# Reshaping a nanobody against a Hymenobacter haloacid dehalogenase

The target, a type II haloacid dehalogenase from Hymenobacter: MQQPRSTSTSNSKVILFDVNETLLDMSKLKNALIKAFNNKAAFQQWFGLLLQYSLVDTVTNHYHDFRTIGDAALDMTAAMLQERTLKSAEKHKLLALMTELPAHKDVPDGLKMLAKAGYSLVALTNSTRSVLDEQLRYADIIHYFEQGLSVDDQRRYKPQLDVYHTAARQAGAEPASAILVAAHGWDIAGALHAGLAAGFIARKGQTLYPLAPSPTYQGKTLPEVAKQIIDKKAPQRP

The starting binder, a 114-residue nanobody: QVQLVESGGGLVQVGGSLRLSCVVSGSIRRRSLMGWYRQAPGKRREMVADITSNGNPNYAGSVKGRFTISRDNAKKTSYLQMNNVKPEDTGVYYCRLGDFDDYWGQGTQVTVSS

The site of interest on the target comprised helical residues K112, K116, D133, R137, I142, H143 and Y144, strand residue Q147, and loop residues Y119, D140 and E146. Numbering runs sequentially along each chain rather than by an antibody scheme, and all substitutions were in the binder.

Every structure and binding effect described here was computed, and none was observed experimentally. The starting nanobody, which could not be placed reliably on the target, served as the first running best.

## Design 1: T52D, N56H and G98S

T52D and N56H altered CDR2, and G98S altered CDR3. None of the original residues had an assignable partner. The predicted call was reduced binding. The variant also lacked a dependable pose, so contacts could not explain the decline, and the starting sequence stayed.

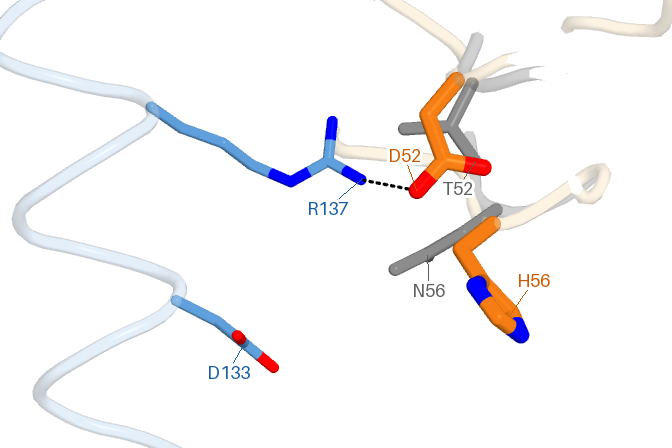
N56H and T52D near target D133 and R137, with old side chains gray, new ones orange and target residues blue. The close-ups each come from a single predicted structure, whose polar contacts are dashed; the text follows the consensus of the predictions, so the two can differ.

## Design 2: P57E and D99Y

P57E put an acid in place of a CDR2 proline, and D99Y swapped a CDR3 acid for an aromatic ring. Neither old residue had known contacts. This binder was predicted to bind more weakly than the running best. Its placement remained uncertain, leaving no structural explanation, and it was dropped.

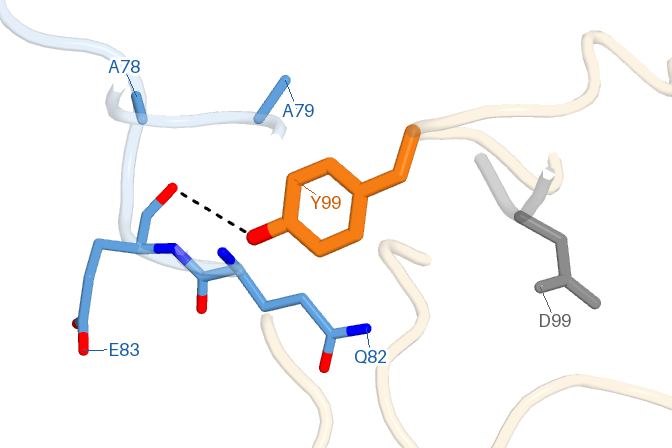
D99Y with target A78, A79, Q82 and E83, the old binder laid onto the new pose.

## Design 3: D99G

D99G removed the side chain from that same CDR3 aspartate, still without a defined partner. The variant was expected to show weaker binding than the running best and was set aside. Again no trustworthy pose emerged to say why.

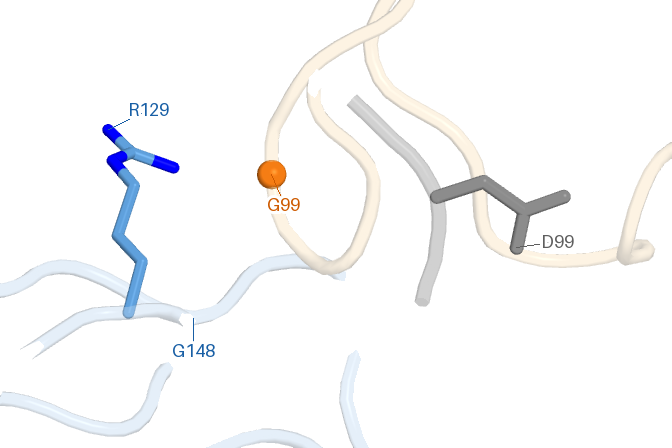
D99G with target R129 and G148, the old binder laid onto the new pose.

## Design 4: F100Y

F100Y added a hydroxyl to a CDR3 phenylalanine whose contacts were unknown. When it was introduced into the running best, predicted binding improved, and the substitution was carried forward.

The nanobody now had a credible pose, with Y100 resting against target A115 and K116. A more polar ring may suit this lysine-bearing surface, although no hydrogen bond from the hydroxyl was evident.

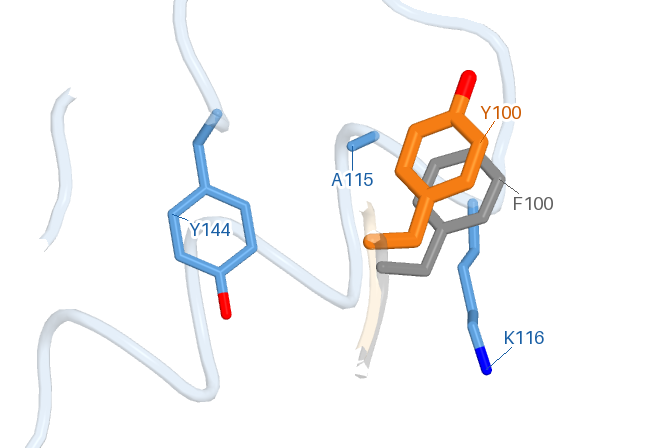
F100Y with target A115, K116 and Y144.

## Design 5: D50S, P57I and D101A

In CDR2, D50 had formed a salt bridge with target R137, and the P57 backbone had hydrogen-bonded to the same arginine. In CDR3, D101 had paired with target K112 and K116. With D50S, P57I and D101A, the binder was predicted to hold the target far more loosely.

The pose was no longer reliable. Stripping away acids that faced basic residues was a plausible cause, though no substitution could be singled out. Design 4 remained the running best.

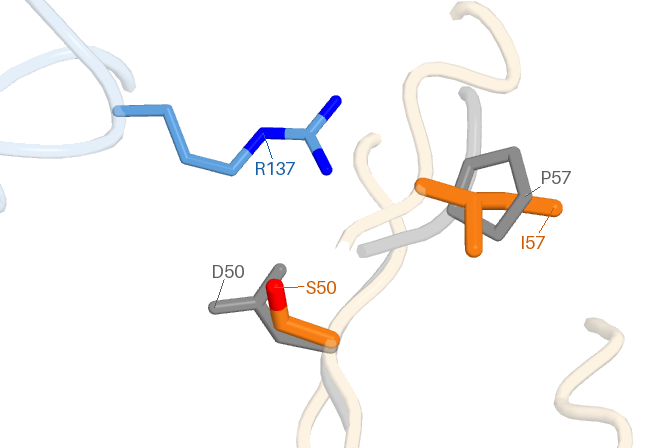
P57I and D50S near target R137, the variant laid onto the earlier design's pose.

## Design 6: R29Y and Y100F

R29Y replaced a CDR1 arginine that had hydrogen-bonded to the backbone of target H143 and Y144. Y100F took the hydroxyl off the ring lying on target A115 and K116. Together they probably impaired binding severely, according to the prediction, and were rejected.

No convincing placement survived. That agreed with the earlier preference for tyrosine over phenylalanine, but R29Y may also have contributed.

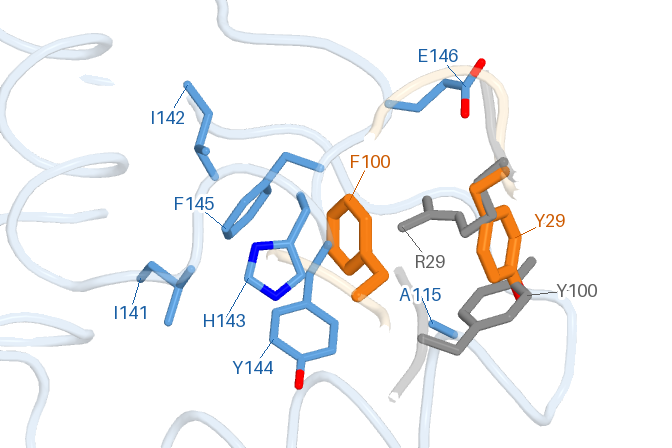
Y100F and R29Y with target A115 and I141 through E146, the variant laid onto the earlier design's pose.

## Design 7: P57T, G98K and Y100D

P57T changed the proline whose backbone bonded to target R137. G98K added a long basic side chain where glycine had only grazed target H143, and Y100D replaced the ring on target A115 and K116. The predicted call was greatly enhanced binding, and all three were carried forward.

K98 formed a salt bridge with target D140 and lay against H143. D100 packed on target K112, while T57 only brushed R137. Elsewhere, binder D50 settled against target R137, T52 met target I142, and N54 bonded to the target E146 backbone. Binder D101 lost its lysine salt bridges, and R29 its bond to the target H143 backbone. Better charge matching in CDR3 likely helped, but the credit belonged to the set.

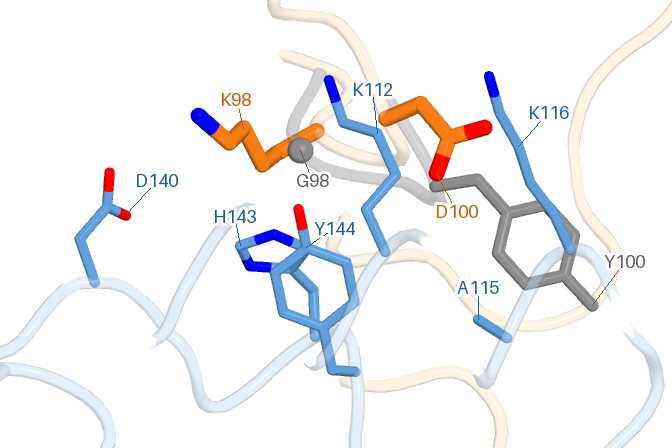
Y100D and G98K with target K112, A115, K116, D140, H143 and Y144.

## Design 8: N56Q and K98Y

N56Q lengthened an amide that had hydrogen-bonded to target D133 and R137. K98Y replaced the lysine engaging target D140 and H143. This binder was computed to bind far more weakly than the running best and was discarded.

It could not be placed with any assurance. Glutamine may have overshot its partners, and tyrosine could not supply the positive charge. Either might have been responsible.

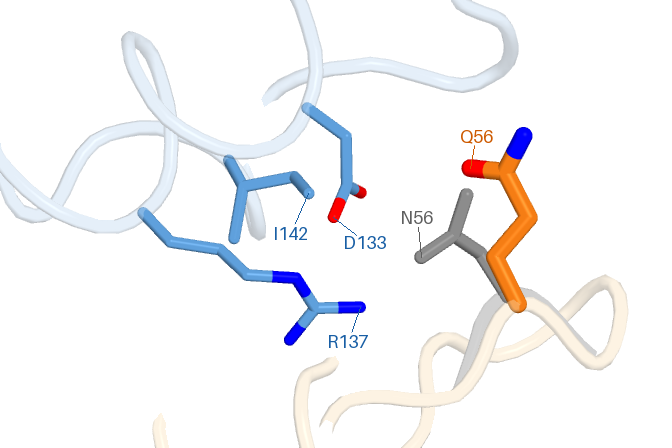
N56Q with target D133, R137 and I142.

## Design 9: D100Y

D100Y returned tyrosine to the position where aspartate had packed against target K112. The variant was expected to show weaker binding than the running best, so D100 stayed.

Y100 packed on target A115 and K116 and hydrogen-bonded to their backbone, while binder N54 lost its bond to the target E146 backbone. A small acid may fit this lysine-rich edge better than a ring, whose local gains seemed to come at a cost across the interface.

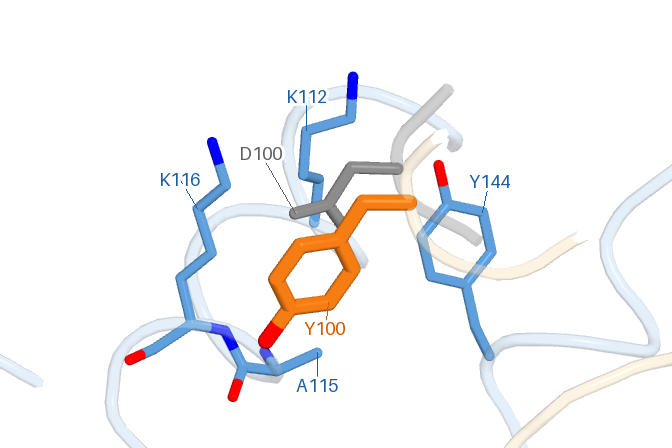
D100Y with target K112, A115, K116 and Y144.

## Design 10: R31Y

R31 in CDR1 had lain against target E146 and formed a salt bridge with it. When R31Y was introduced, predicted binding was greatly weakened, and the arginine was retained.

The pose shifted. Y31 hydrogen-bonded to target D133, made a backbone bond with E146, and packed broadly, including on L136, I142 and F145 through G148. Binder R29 took up a salt bridge to target E146. However, binder R96 lost its salt bridge to target D140, D50 its packing on R137, and N54 its bond to the E146 backbone. The ring apparently found a niche by pulling the other loops out of register.

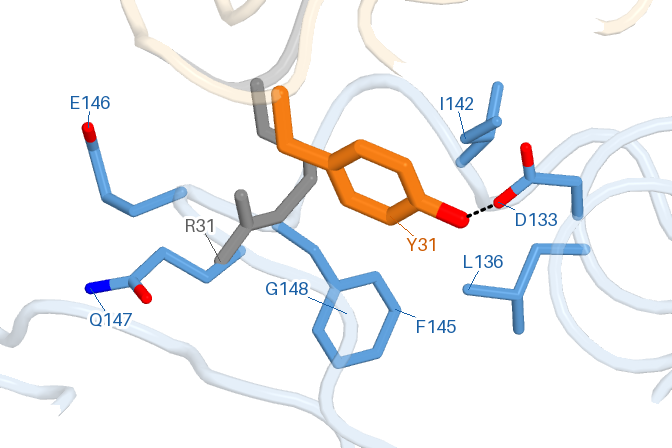
R31Y with target D133, L136, I142 and F145 through G148, the old binder laid onto the new pose.

## Design 11: T52D and N56Y

T52 had packed on target I142, and N56 had bonded to target D133 and R137. With T52D and N56Y, the modelled grip on the target was far looser, and neither was kept.

The pose became indeterminate. A carboxylate is a poor neighbour for isoleucine, and tyrosine cannot mimic a compact amide, so both were plausible culprits.

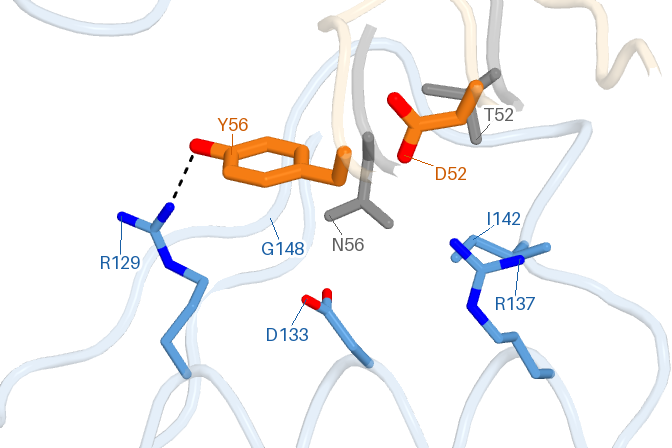
N56Y and T52D with target R129, D133, R137, I142 and G148.

## Design 12: R29S and S32N

R29S and S32N changed CDR1 residues that by now only skimmed target K116 and H143, respectively. The prediction was that the pair probably improved binding, and this became the running best.

S29 had no persistent contact, and N32 still only skimmed target H143, so the contacts did not explain the gain. Removing a positive charge near target K116 may have eased repulsion, but that effect was not isolated.

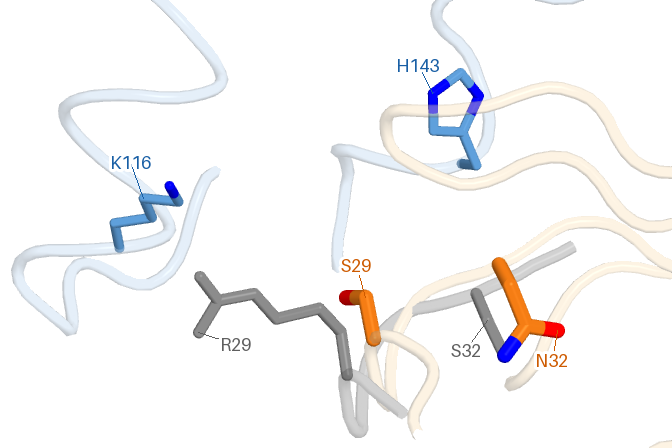
R29S and S32N with target K116 and H143.

## Design 13: N32G and T57Y

N32G and T57Y replaced residues in marginal contact with target H143 and R137, respectively. The predicted call was sharply reduced binding, and design 12 stood.

The new residues were just as marginal. Binder L33 gained packing on target H143 and N54 on Q147, but D50 lost its packing on R137, N56 its backbone bond to R137, and R96 its salt bridge to D140. The damage looked indirect, perhaps arising from altered loop shape.

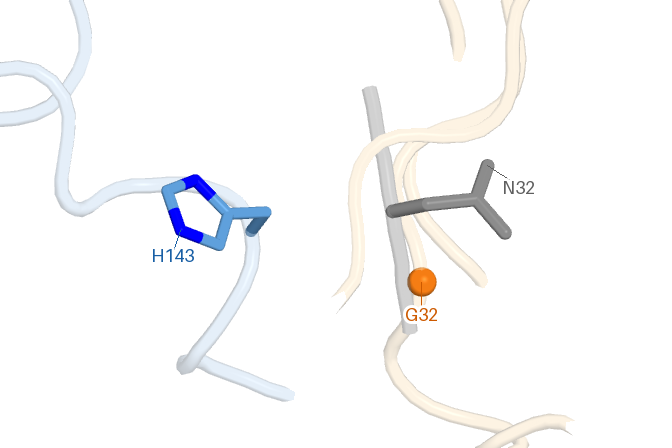
N32G with target H143.

## Design 14: T57D, K98N and D100F

T57 had brushed target R137, K98 had engaged target D140 and H143, and D100 had packed on target K112 and hydrogen-bonded to Y144. With T57D, K98N and D100F, the binder was predicted to bind far more weakly than the running best, which was kept.

D57 stayed peripheral. N98 hydrogen-bonded to target H143 but had no salt bridge, and F100 spread across target K112, A115, H143 and Y144. Binder D99 lost its backbone bond to target H143, and D50 its packing on R137. The added packing apparently could not replace charge pairing.

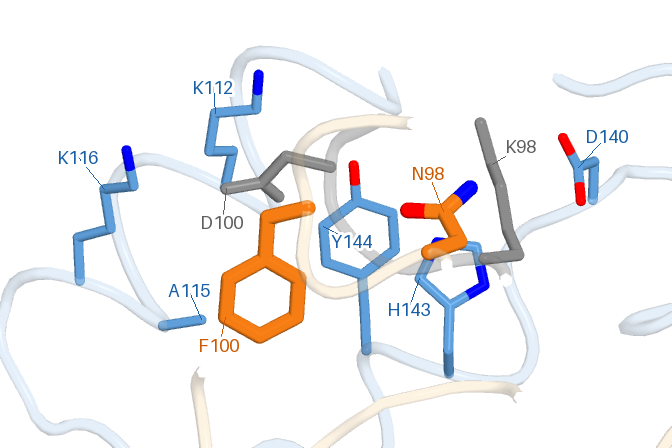
D100F and K98N with target K112, A115, K116, D140, H143 and Y144.

## Design 15: R31N, N32G and N56P

R31 had packed on target Y144 and paired with E146, N32 had grazed target H143, and N56 had bonded to target D133 and R137. The variant with R31N, N32G and N56P was expected to show much weaker binding than the running best and was dropped.

All three new residues made only glancing contact. Binder S53 gained a hydrogen bond to target E146, but R96 and K98 lost their salt bridges to D140, and D50 its packing on R137. Proline has neither a polar side chain nor a backbone NH, which probably compounded the loss of the arginine.

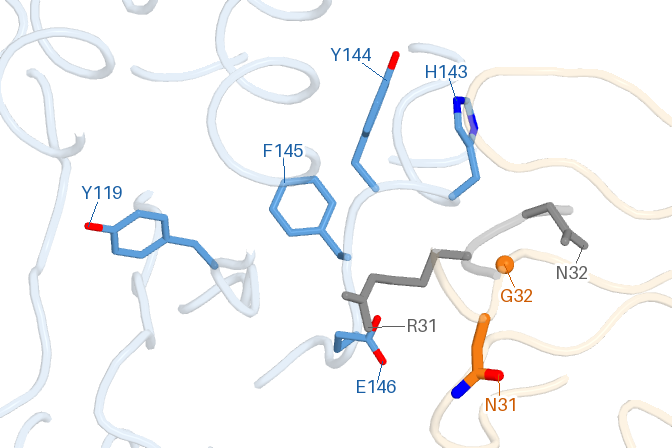
R31N and N32G with target Y119 and H143 through E146.

## Design 16: L33P, D50E and R96W

L33 had packed on target I142, D50 had paired with and packed on target R137, and R96 had formed a salt bridge with target D140. When L33P, D50E and R96W were introduced, predicted binding fell steeply, and they were rejected.

No dependable pose remained. A constrained backbone, a longer acid and a bulky neutral ring could each have disrupted the fit.

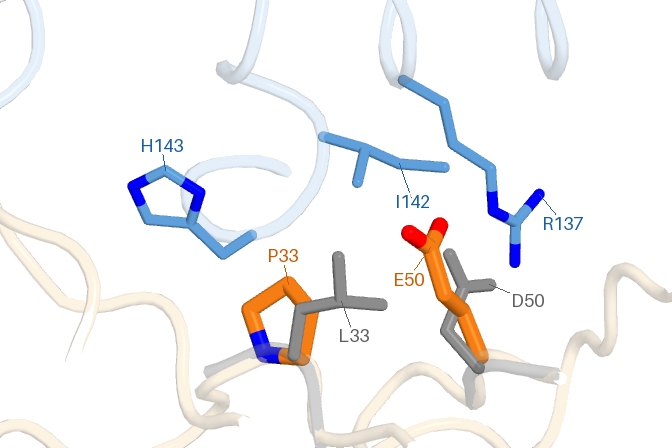
D50E and L33P with target R137, I142 and H143, the variant laid onto the earlier design's pose.

## The resulting nanobody

Design 12 was the best overall, carrying R29S, S32N, P57T, G98K and F100D. It was predicted to bind far better than the start, with moderate confidence in the modelled interface.

Its sequence: QVQLVESGGGLVQVGGSLRLSCVVSGSISRRNLMGWYRQAPGKRREMVADITSNGNTNYAGSVKGRFTISRDNAKKTSYLQMNNVKPEDTGVYYCRLKDDDDYWGQGTQVTVSS

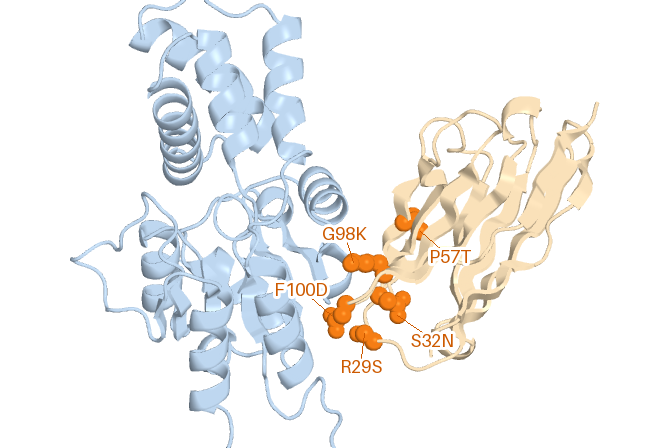
The whole final complex, with the target pale blue, the binder pale orange and side chains that differ from the start as orange spheres.

## What this target wants

The predictions favored matched charges around a small hydrophobic contact. Target E146 took basic partners at binder R30 and R31, and target D140 took them at R96 and K98. Target R137 was met by a short acid, D50, and a compact amide, N56, which also reached D133, with N58 packing alongside. Binder L33 and T52 supplied modest, uncharged side chains against target I142.

At binder position 100, the predictions preferred aspartate, beside target K112 and Y144, to tyrosine, and in the starting background tyrosine to phenylalanine. Hydrogen bonds from binder N54 to the target E146 backbone and from the D99 backbone to target H143 completed the interface. Binder position 29 did not need its arginine.

The predictions disfavored trading these charged or compact polar residues for aromatics, even when local packing grew. Glycine at binder position 32 and proline at 33 or 56 appeared only in much poorer designs, though always alongside other substitutions. Above all, the models favored keeping the contacts with target R137, D140 and E146 intact together.